The binder covered a mostly helical face of Mini-ribonuclease 3 from Thermotogae, where small and branched hydrophobic side chains lay among polar ones, bordered by loops bearing lysine and arginine. It was a helical minibinder of 78 residues, and in its starting form it met this surface mainly through its second and third helices. None of these binders was made or assayed, and all structures and binding effects are predictions.

Target sequence: MSEFNNLGKLFESKIKDLREVPVDTFAYIGDAVINLYFINYIIDTGRKKAGKLHNESKNYVSAKAQAKIVDNILNSFNEEEKNIYKRGLNSKGAKKRGNDLEYRKATAFETVIGYLFLKKDYSRLNEILESSKNVLGERK

Starting binder sequence: NPAIDFFIRFVKILIEKAKNSKSPKEALKYLYLALAIAAAAFNMVEKEGGPDAPEYLKEIKALEAEIDELIDKFEAMQ

The predicted pose of the binder on its target:
Amino acid sequence: MSEFNNLGKLFESKIKDLREVPVDTFAYIGDAVINLYFINYIIDTGRKKAGKLHNESKNYVSAKAQAKIVDNILNSFNEEEKNIYKRGLNSKGAKKRGNDLEYRKATAFETVIGYLFLKKDYSRLNEILESSKNVLGERK
Amino acid sequence: NPAIDFFIRFVKILIEKAKNSKSPKEALKYLYLALAIAAAAFNMVEKEGGPDAPEYLKEIKALEAEIDELIDKFEAMQ
């Protein structure tokens, strides 16, 4: 079962034109999607108390981790995804901490993820998140 | 941040659904989902920061403690 399909029903929206959605909204949604994806993955590996869950999740969802992801997979983004990434990178939300490149890259990555989620392109979303897991879990 | 408020509300709903479940197995499904959403909210608050962050983190930690306790309770019933 695609967990994104069920999550999409929770966030179902009447938005008919994604061009009307603020870039920061894509980033907020992407932040949530990324967290739920990786935290659910961590939970599936065994029982974790909340404190341990937070510590382990940082390896996947921190700005540092997301910036590392995007450094490794940006070239695999199609033209549409690269355009959305650039909009996220230059957004007000991304610049909230000034010129913090890790934070800006993380926000831009979240923007792409949120865009794909609202577009309901769950197949592509899963490809990107699986690649992200491989980058971070790497070693094999 | 309205996403954080939504997640906190959703966690509370899932805890209530767990308490009203027909079996410990069903309750645990709701509780593990609640835990994931609460942890996500915690991470999002920490990343965003701001003057409201301490109050949000306090509330989320309390919900997580309740979830941990309920999980322990229902696992002991199996």

Each design carried one mutation in the binder and was compared with the working design, meaning the best one up to that point. The starting sequence held that role at the outset.

The first design changed Asp68 to Asn in helix 3. The aspartate had formed a salt bridge with target Arg47, rested against target Lys49 and hydrogen bonded to the backbone of target Ala50. Computed binding went down sharply, and the mutation was dropped. Asparagine kept only the backbone hydrogen bond. Since the two side chains are nearly the same size, the likely cause was the loss of negative charge beside two basic target residues.

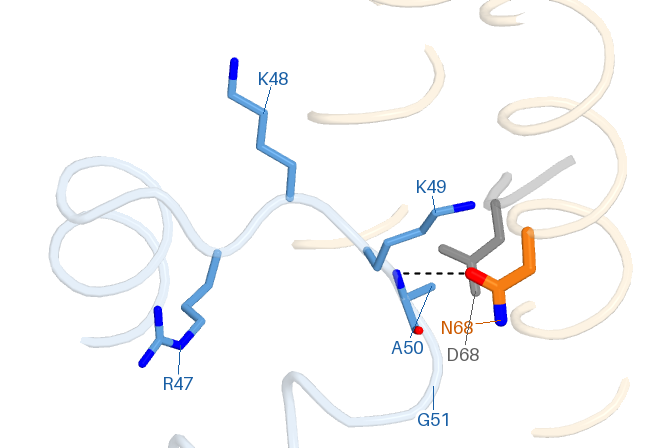
Asp68 to Asn near target Arg47, Lys49 and Ala50, with the old side chain in gray, the new one in orange and target residues in blue. Dashes in these pictures mark polar contacts in a single prediction; the text counts only contacts that most of the models share.

In helix 2, Phe42 to Thr replaced a ring that lay against target His54. This design was far inferior by the score and was set aside. Threonine still touched His54, but binder Leu35 lost target Leu53 and binder Ala39 lost target Ile39, among other shifts. A short, beta-branched side chain probably covered the histidine less well and suited the helix poorly.

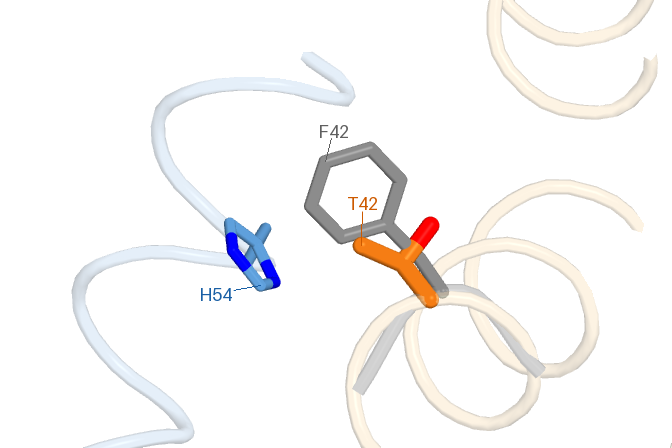
Phe42 to Thr, shown with target His54.

Ile71 to Gln altered a helix 3 residue that leaned on target Arg47. The result was expected to be a weaker binder and was not kept. Glutamine stayed against Arg47 and added a hydrogen bond to it, while binder Asp68 lost its bond to the backbone of target Ala50. The new polar contact apparently did not repay the loss of isoleucine's nonpolar surface.

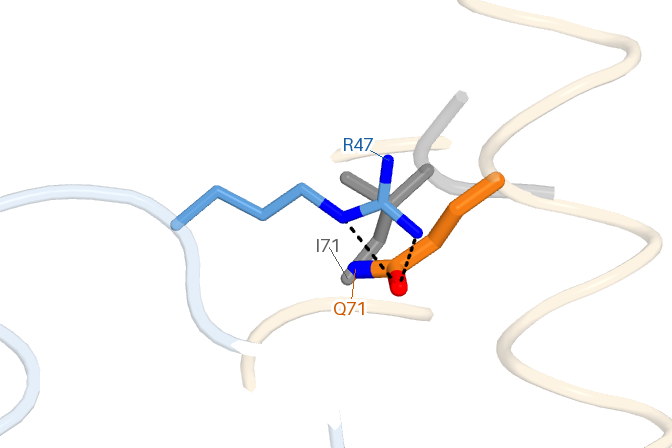
Ile71 to Gln beside target Arg47.

Met44 to Phe put a ring in helix 2 where methionine had touched target Ala32. Computed binding went down, so methionine stayed. The phenylalanine lay against target Tyr28 and Asp31 and no longer met Ala32, which suggested that a rigid ring could not follow the path of the flexible chain.

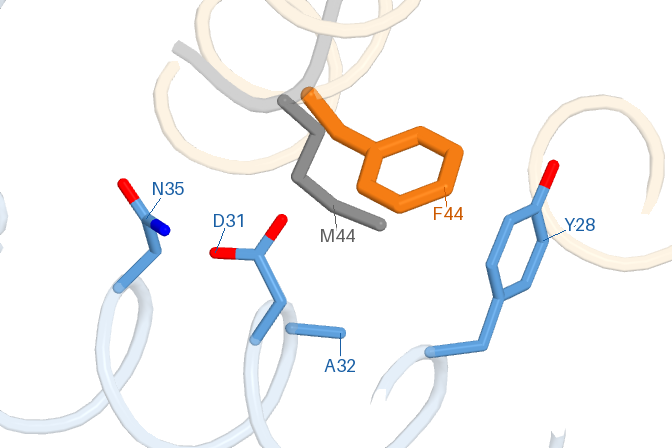
Met44 to Phe among target Tyr28, Asp31, Ala32 and Asn35.

Another design changed Ile71 to Glu, replacing the hydrophobic contact with target Arg47 by an acid. It was inferior by the score and was discarded. Glutamate lay along Arg47 and formed a salt bridge with it, but the bond from binder Asp68 to target Ala50 again disappeared. An exposed charge pair may have been worth less than nonpolar cover for the arginine's long side chain.

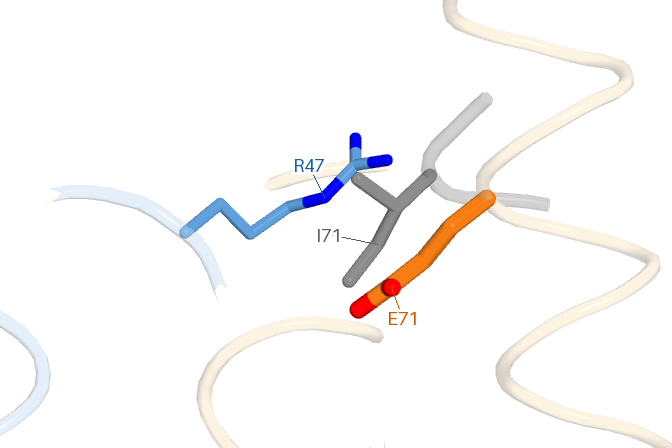
Ile71 to Glu, drawn with target Arg47.

Tyr32 to Ile exchanged a helix 2 ring that contacted target Ile43 and Arg47. Computed binding was about unchanged, and the working design kept its tyrosine. Isoleucine only grazed Ile43, while binder Glu75 gained a salt bridge with Arg47. Either the tyrosine contributed little or the new pairing made up for it.

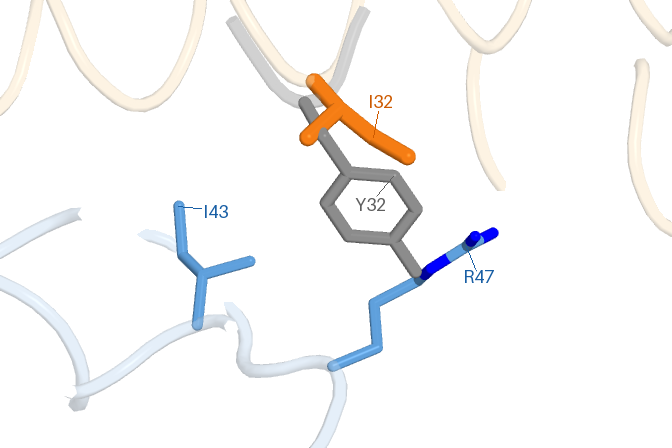
Tyr32 to Ile near target Ile43 and Arg47.

Glu75 to Trp enlarged a helix 3 residue that had only brushed target Arg47. The design was roughly level by the score and was not carried forward. Tryptophan settled against Arg47 with no other contacts changing, so extra bulk at this edge of the interface seemed to be tolerated without adding much.

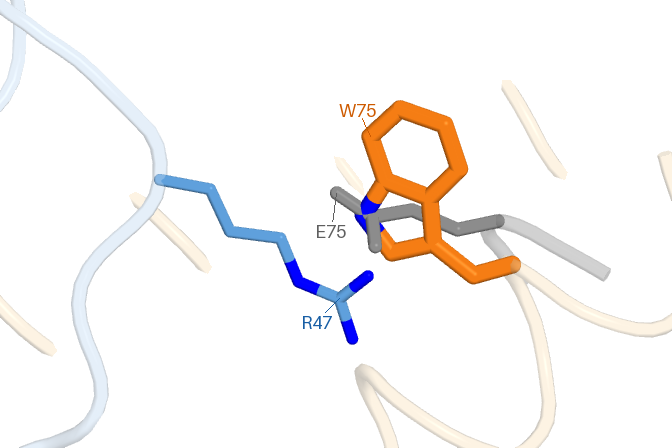
Glu75 to Trp next to target Arg47.

Asp68 to Gly removed the side chain that engaged target Arg47, Lys49 and the backbone of Ala50. This was expected to be a much weaker binder, and it was rejected. Glycine made no lasting contact with the target. The lost interactions probably explained the drop, and glycine's flexibility may also have loosened helix 3.

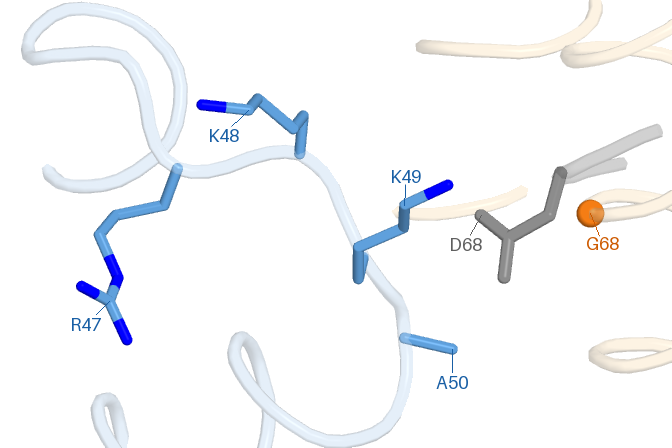
Asp68 to Gly facing target Arg47, Lys48, Lys49 and Ala50.

Asp68 to Gln offered a longer, neutral side chain in place of the aspartate that held target Arg47, Lys49 and Ala50. Computed binding went down steeply, and the working design stood. The complex could not be modelled reliably, leaving no new contacts to interpret. The outcome was consistent with a need for negative charge at this position.

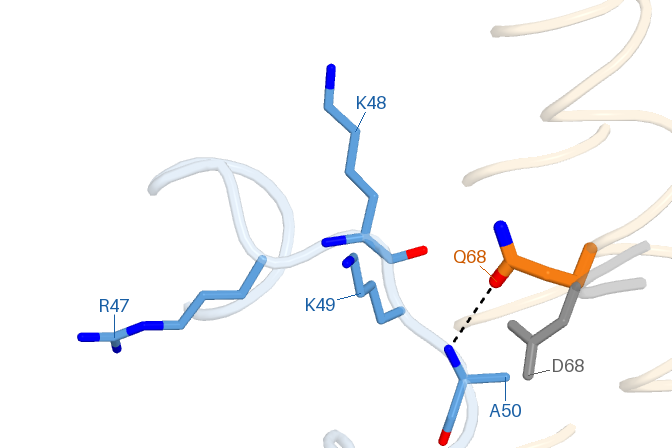
Asp68 to Gln with the target stretch from Arg47 to Ala50.

Ile71 to Pro placed a cyclic residue where isoleucine had rested on target Arg47. The design was far inferior by the score and went no further. Proline had no persistent target contact, and binder Ala39 and Ala40 parted from target Ile39 and Leu36, respectively. Proline cannot donate a backbone hydrogen bond, so it likely distorted the helix as well as giving up the contact.

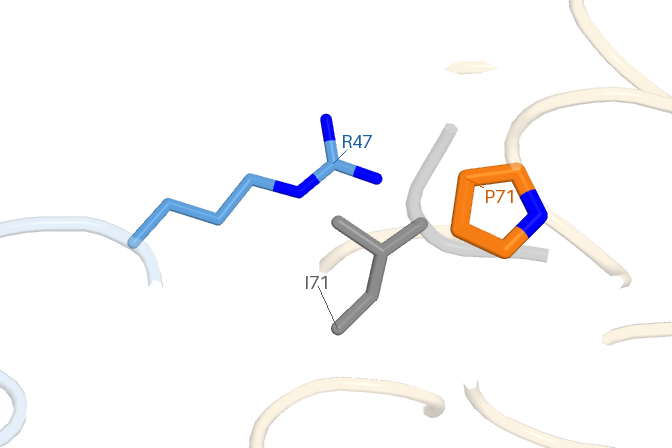
Ile71 to Pro opposite target Arg47.

Glu64 to Ala shortened a helix 3 side chain that touched target Ala50 and hydrogen bonded to target His54. Computed binding went down, and glutamate was retained. Alanine scarcely reached Ala50 and could not bond to the histidine. Binder Asn43 picked up a hydrogen bond to His54, but this apparently did not replace what the glutamate had supplied.

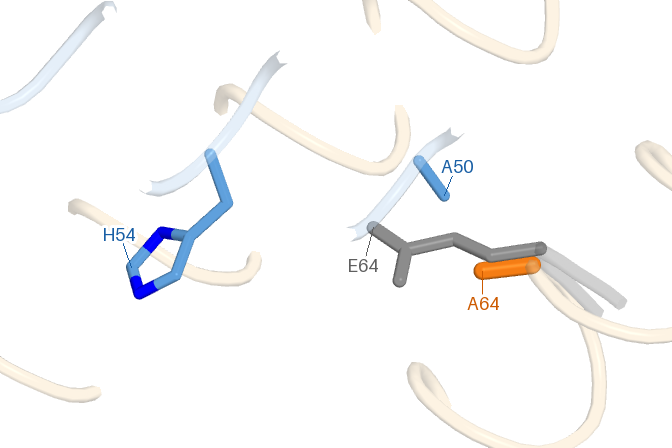
Glu64 to Ala, shown with target Ala50 and His54.

Met44 to Tyr swapped the methionine on target Ala32 for a ring bearing a hydroxyl. The design was expected to be a weaker binder and was not adopted. Tyrosine contacted target Tyr28 and, like phenylalanine, left Ala32. Both results pointed to a space better filled by a slender, flexible side chain.

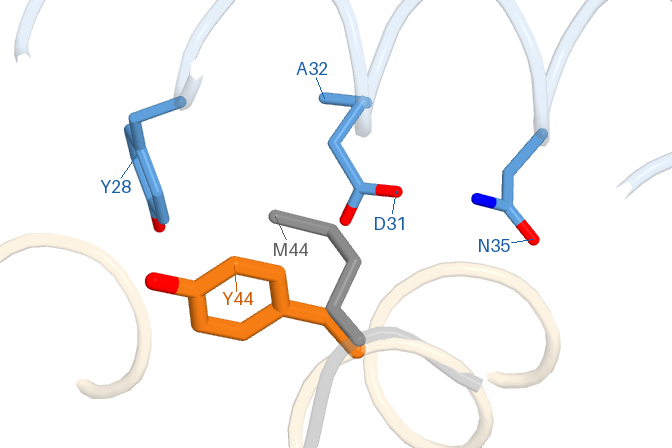
Met44 to Tyr near target Tyr28, Asp31, Ala32 and Asn35.

Glu48 to Arg reversed the charge of a helix 2 residue that had formed a salt bridge with target Lys96. Computed binding went up, and this became the working design. Arginine formed salt bridges with target Asp31 and Glu110, lay against target Tyr28 and hydrogen bonded to the backbone of target Ala27, while a backbone hydrogen bond linked it to Lys96. Elsewhere, binder Asn43 and Glu64 gained contacts with target His54. A long, positive side chain probably suited the acidic patch within its reach.

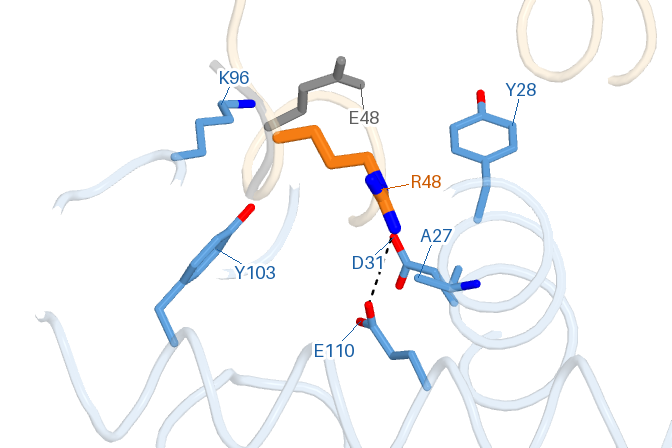
Glu48 to Arg among target Ala27, Tyr28, Asp31, Lys96 and Glu110.

With Arg48 in place, Ala40 to Trp enlarged a helix 2 residue that sat against target Asn35 and Leu36. The design was far inferior by the score, so alanine remained. No dependable arrangement of the complex emerged. The binder and target helices likely approached too closely here to admit an indole ring.

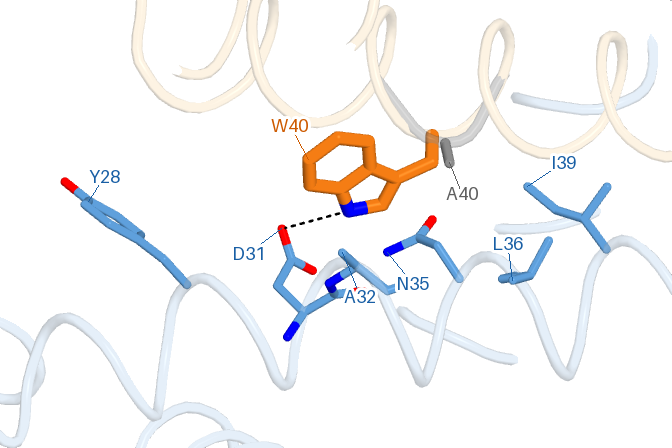
Ala40 to Trp facing target Ala32, Asn35, Leu36 and Ile39.

Asp68 to Arg reversed a charge in helix 3. In this working design, the aspartate touched target Lys49 and bonded to the backbone of target Ala50. The variant was expected to be a far weaker binder and was dropped. Its placement on the target was too uncertain to assign contacts, but repulsion from the basic target loop was a plausible cause, in keeping with the other replacements of this aspartate.

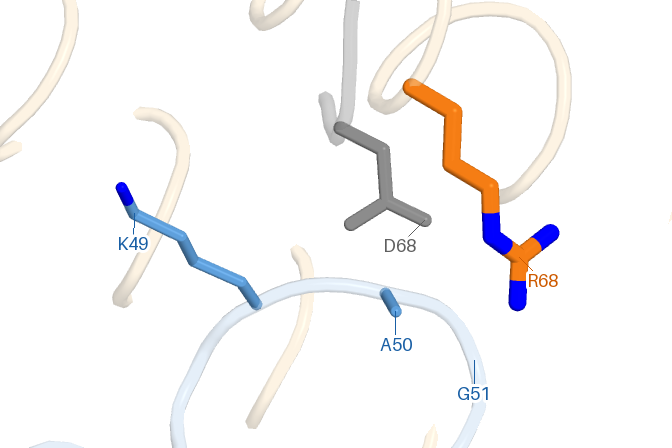
Asp68 to Arg beside target Lys49, Ala50 and Gly51.

Phe42 to Gln substituted a flexible amide for the ring on target His54. Computed binding went down, and phenylalanine was kept. Glutamine still met His54 and binder Glu46 gained a hydrogen bond to it, but binder Glu64 lost its hold on that histidine. As with threonine, simply touching His54 seemed a poor substitute for presenting a broad aromatic face.

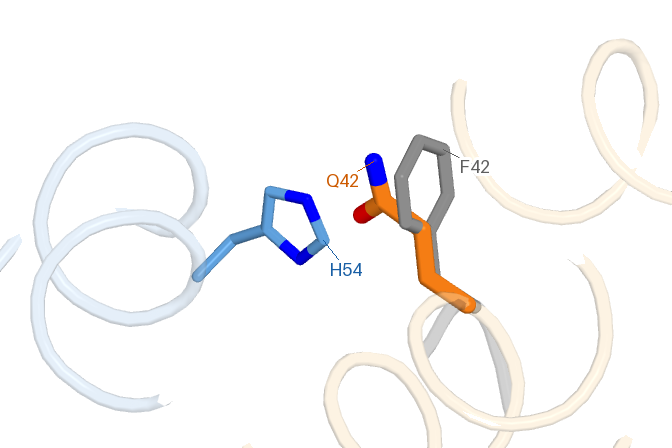
Phe42 to Gln, drawn with target His54.

Leu33 to Gln changed a helix 2 residue that had no regular contact with the target. The design was superior by the score and became the working design, now carrying Gln33 and Arg48. Glutamine made no lasting target contact either, although binder Asp68 regained its salt bridge with target Arg47 and added a backbone hydrogen bond to it. No direct contact explained the gain; an indirect effect on how the helices sat was possible.

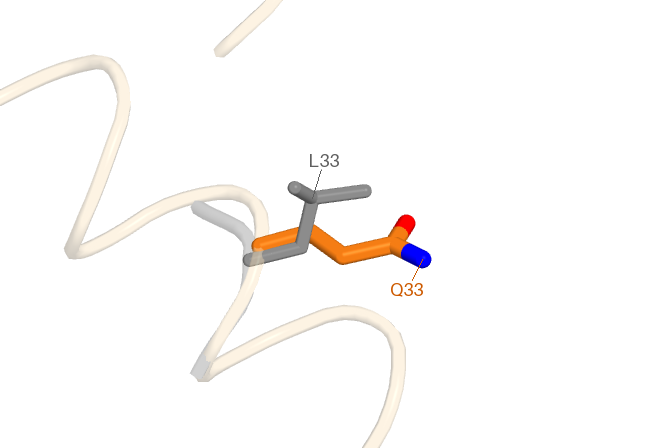
Leu33 to Gln, with no target residue near enough to be drawn.

Ile71 to Asp introduced a short acid where isoleucine lay against target Arg47. This was expected to be a weaker binder, and isoleucine stayed. The new aspartate touched Arg47 and formed a salt bridge with it, while binder Asp68 lost its own bonds to that arginine. The two acids may have competed for one partner, and once more a polar contact did not make up for the nonpolar one.

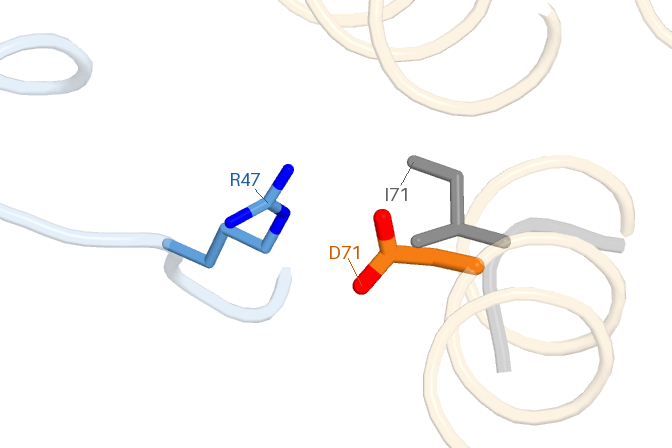
Ile71 to Asp next to target Arg47.

Ala3 to Leu lengthened a helix 1 residue that had made no sustained contact with the target. Computed binding went up, and the mutation joined the working design. Leucine reached target Tyr28, and binder Phe10 came to rest against target Asn6. The larger hydrophobic side chain probably covered part of the tyrosine ring and brought helix 1 further into the interface.

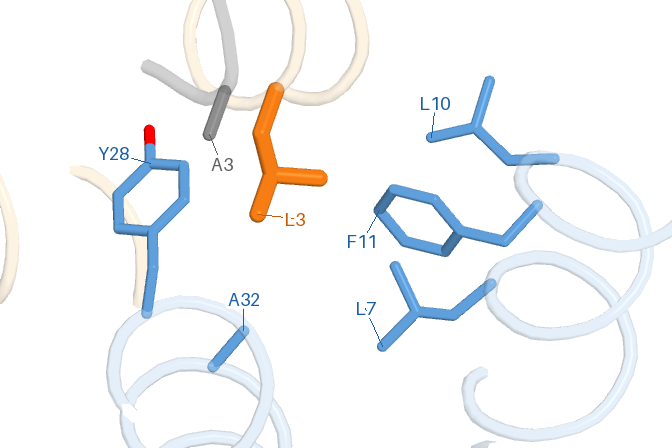
Ala3 to Leu near target Leu7, Leu10, Phe11, Tyr28 and Ala32.

The best design of the series combined Ala3 to Leu, Leu33 to Gln and Glu48 to Arg. It was far superior to the start by the score, and its interface was predicted with confidence.

Final binder sequence: NPLIDFFIRFVKILIEKAKNSKSPKEALKYLYQALAIAAAAFNMVEKRGGPDAPEYLKEIKALEAEIDELIDKFEAMQ

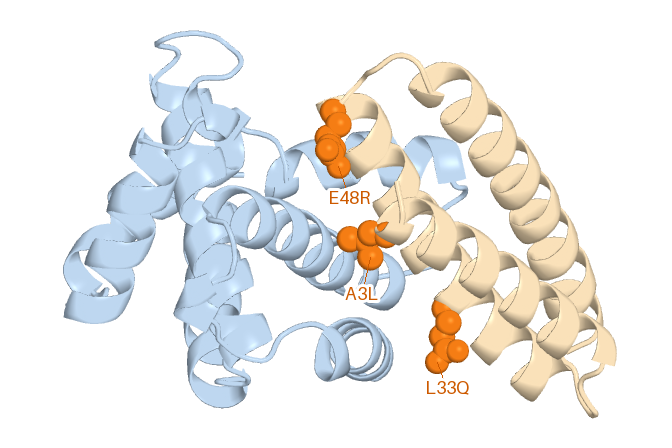
The whole final complex, with the target in pale blue, the binder in pale orange and the side chains that differ from the start as orange spheres.

For this target, the predictions favored a short acid at binder position 68, facing target Arg47, Lys49 and the backbone of Ala50. Every replacement tried there was very costly, even asparagine. Nearby, position 71 did best with hydrophobic isoleucine, although polar replacements could bond to Arg47. Target His54 was best served by an aromatic ring at binder position 42 and a glutamate at 64. Along helix 2, the predictions preferred a small residue at 40, against target Asn35 and Leu36, and a flexible methionine at 44, against target Ala32.

Around target Tyr28, they favored leucine at binder position 3 and arginine at 48. In the final model that arginine retained only its contact with Tyr28, so its salt bridges were a less certain part of the benefit. Glutamine was preferred to leucine at binder position 33 without a direct contact, and positions 32 and 75 each tolerated the one substitution tried. The changes to avoid, by these predictions, were removing or reversing the charge at 68, placing proline or a polar residue at 71, trimming 64, giving up the ring at 42, and putting bulky aromatics at 40 or 44.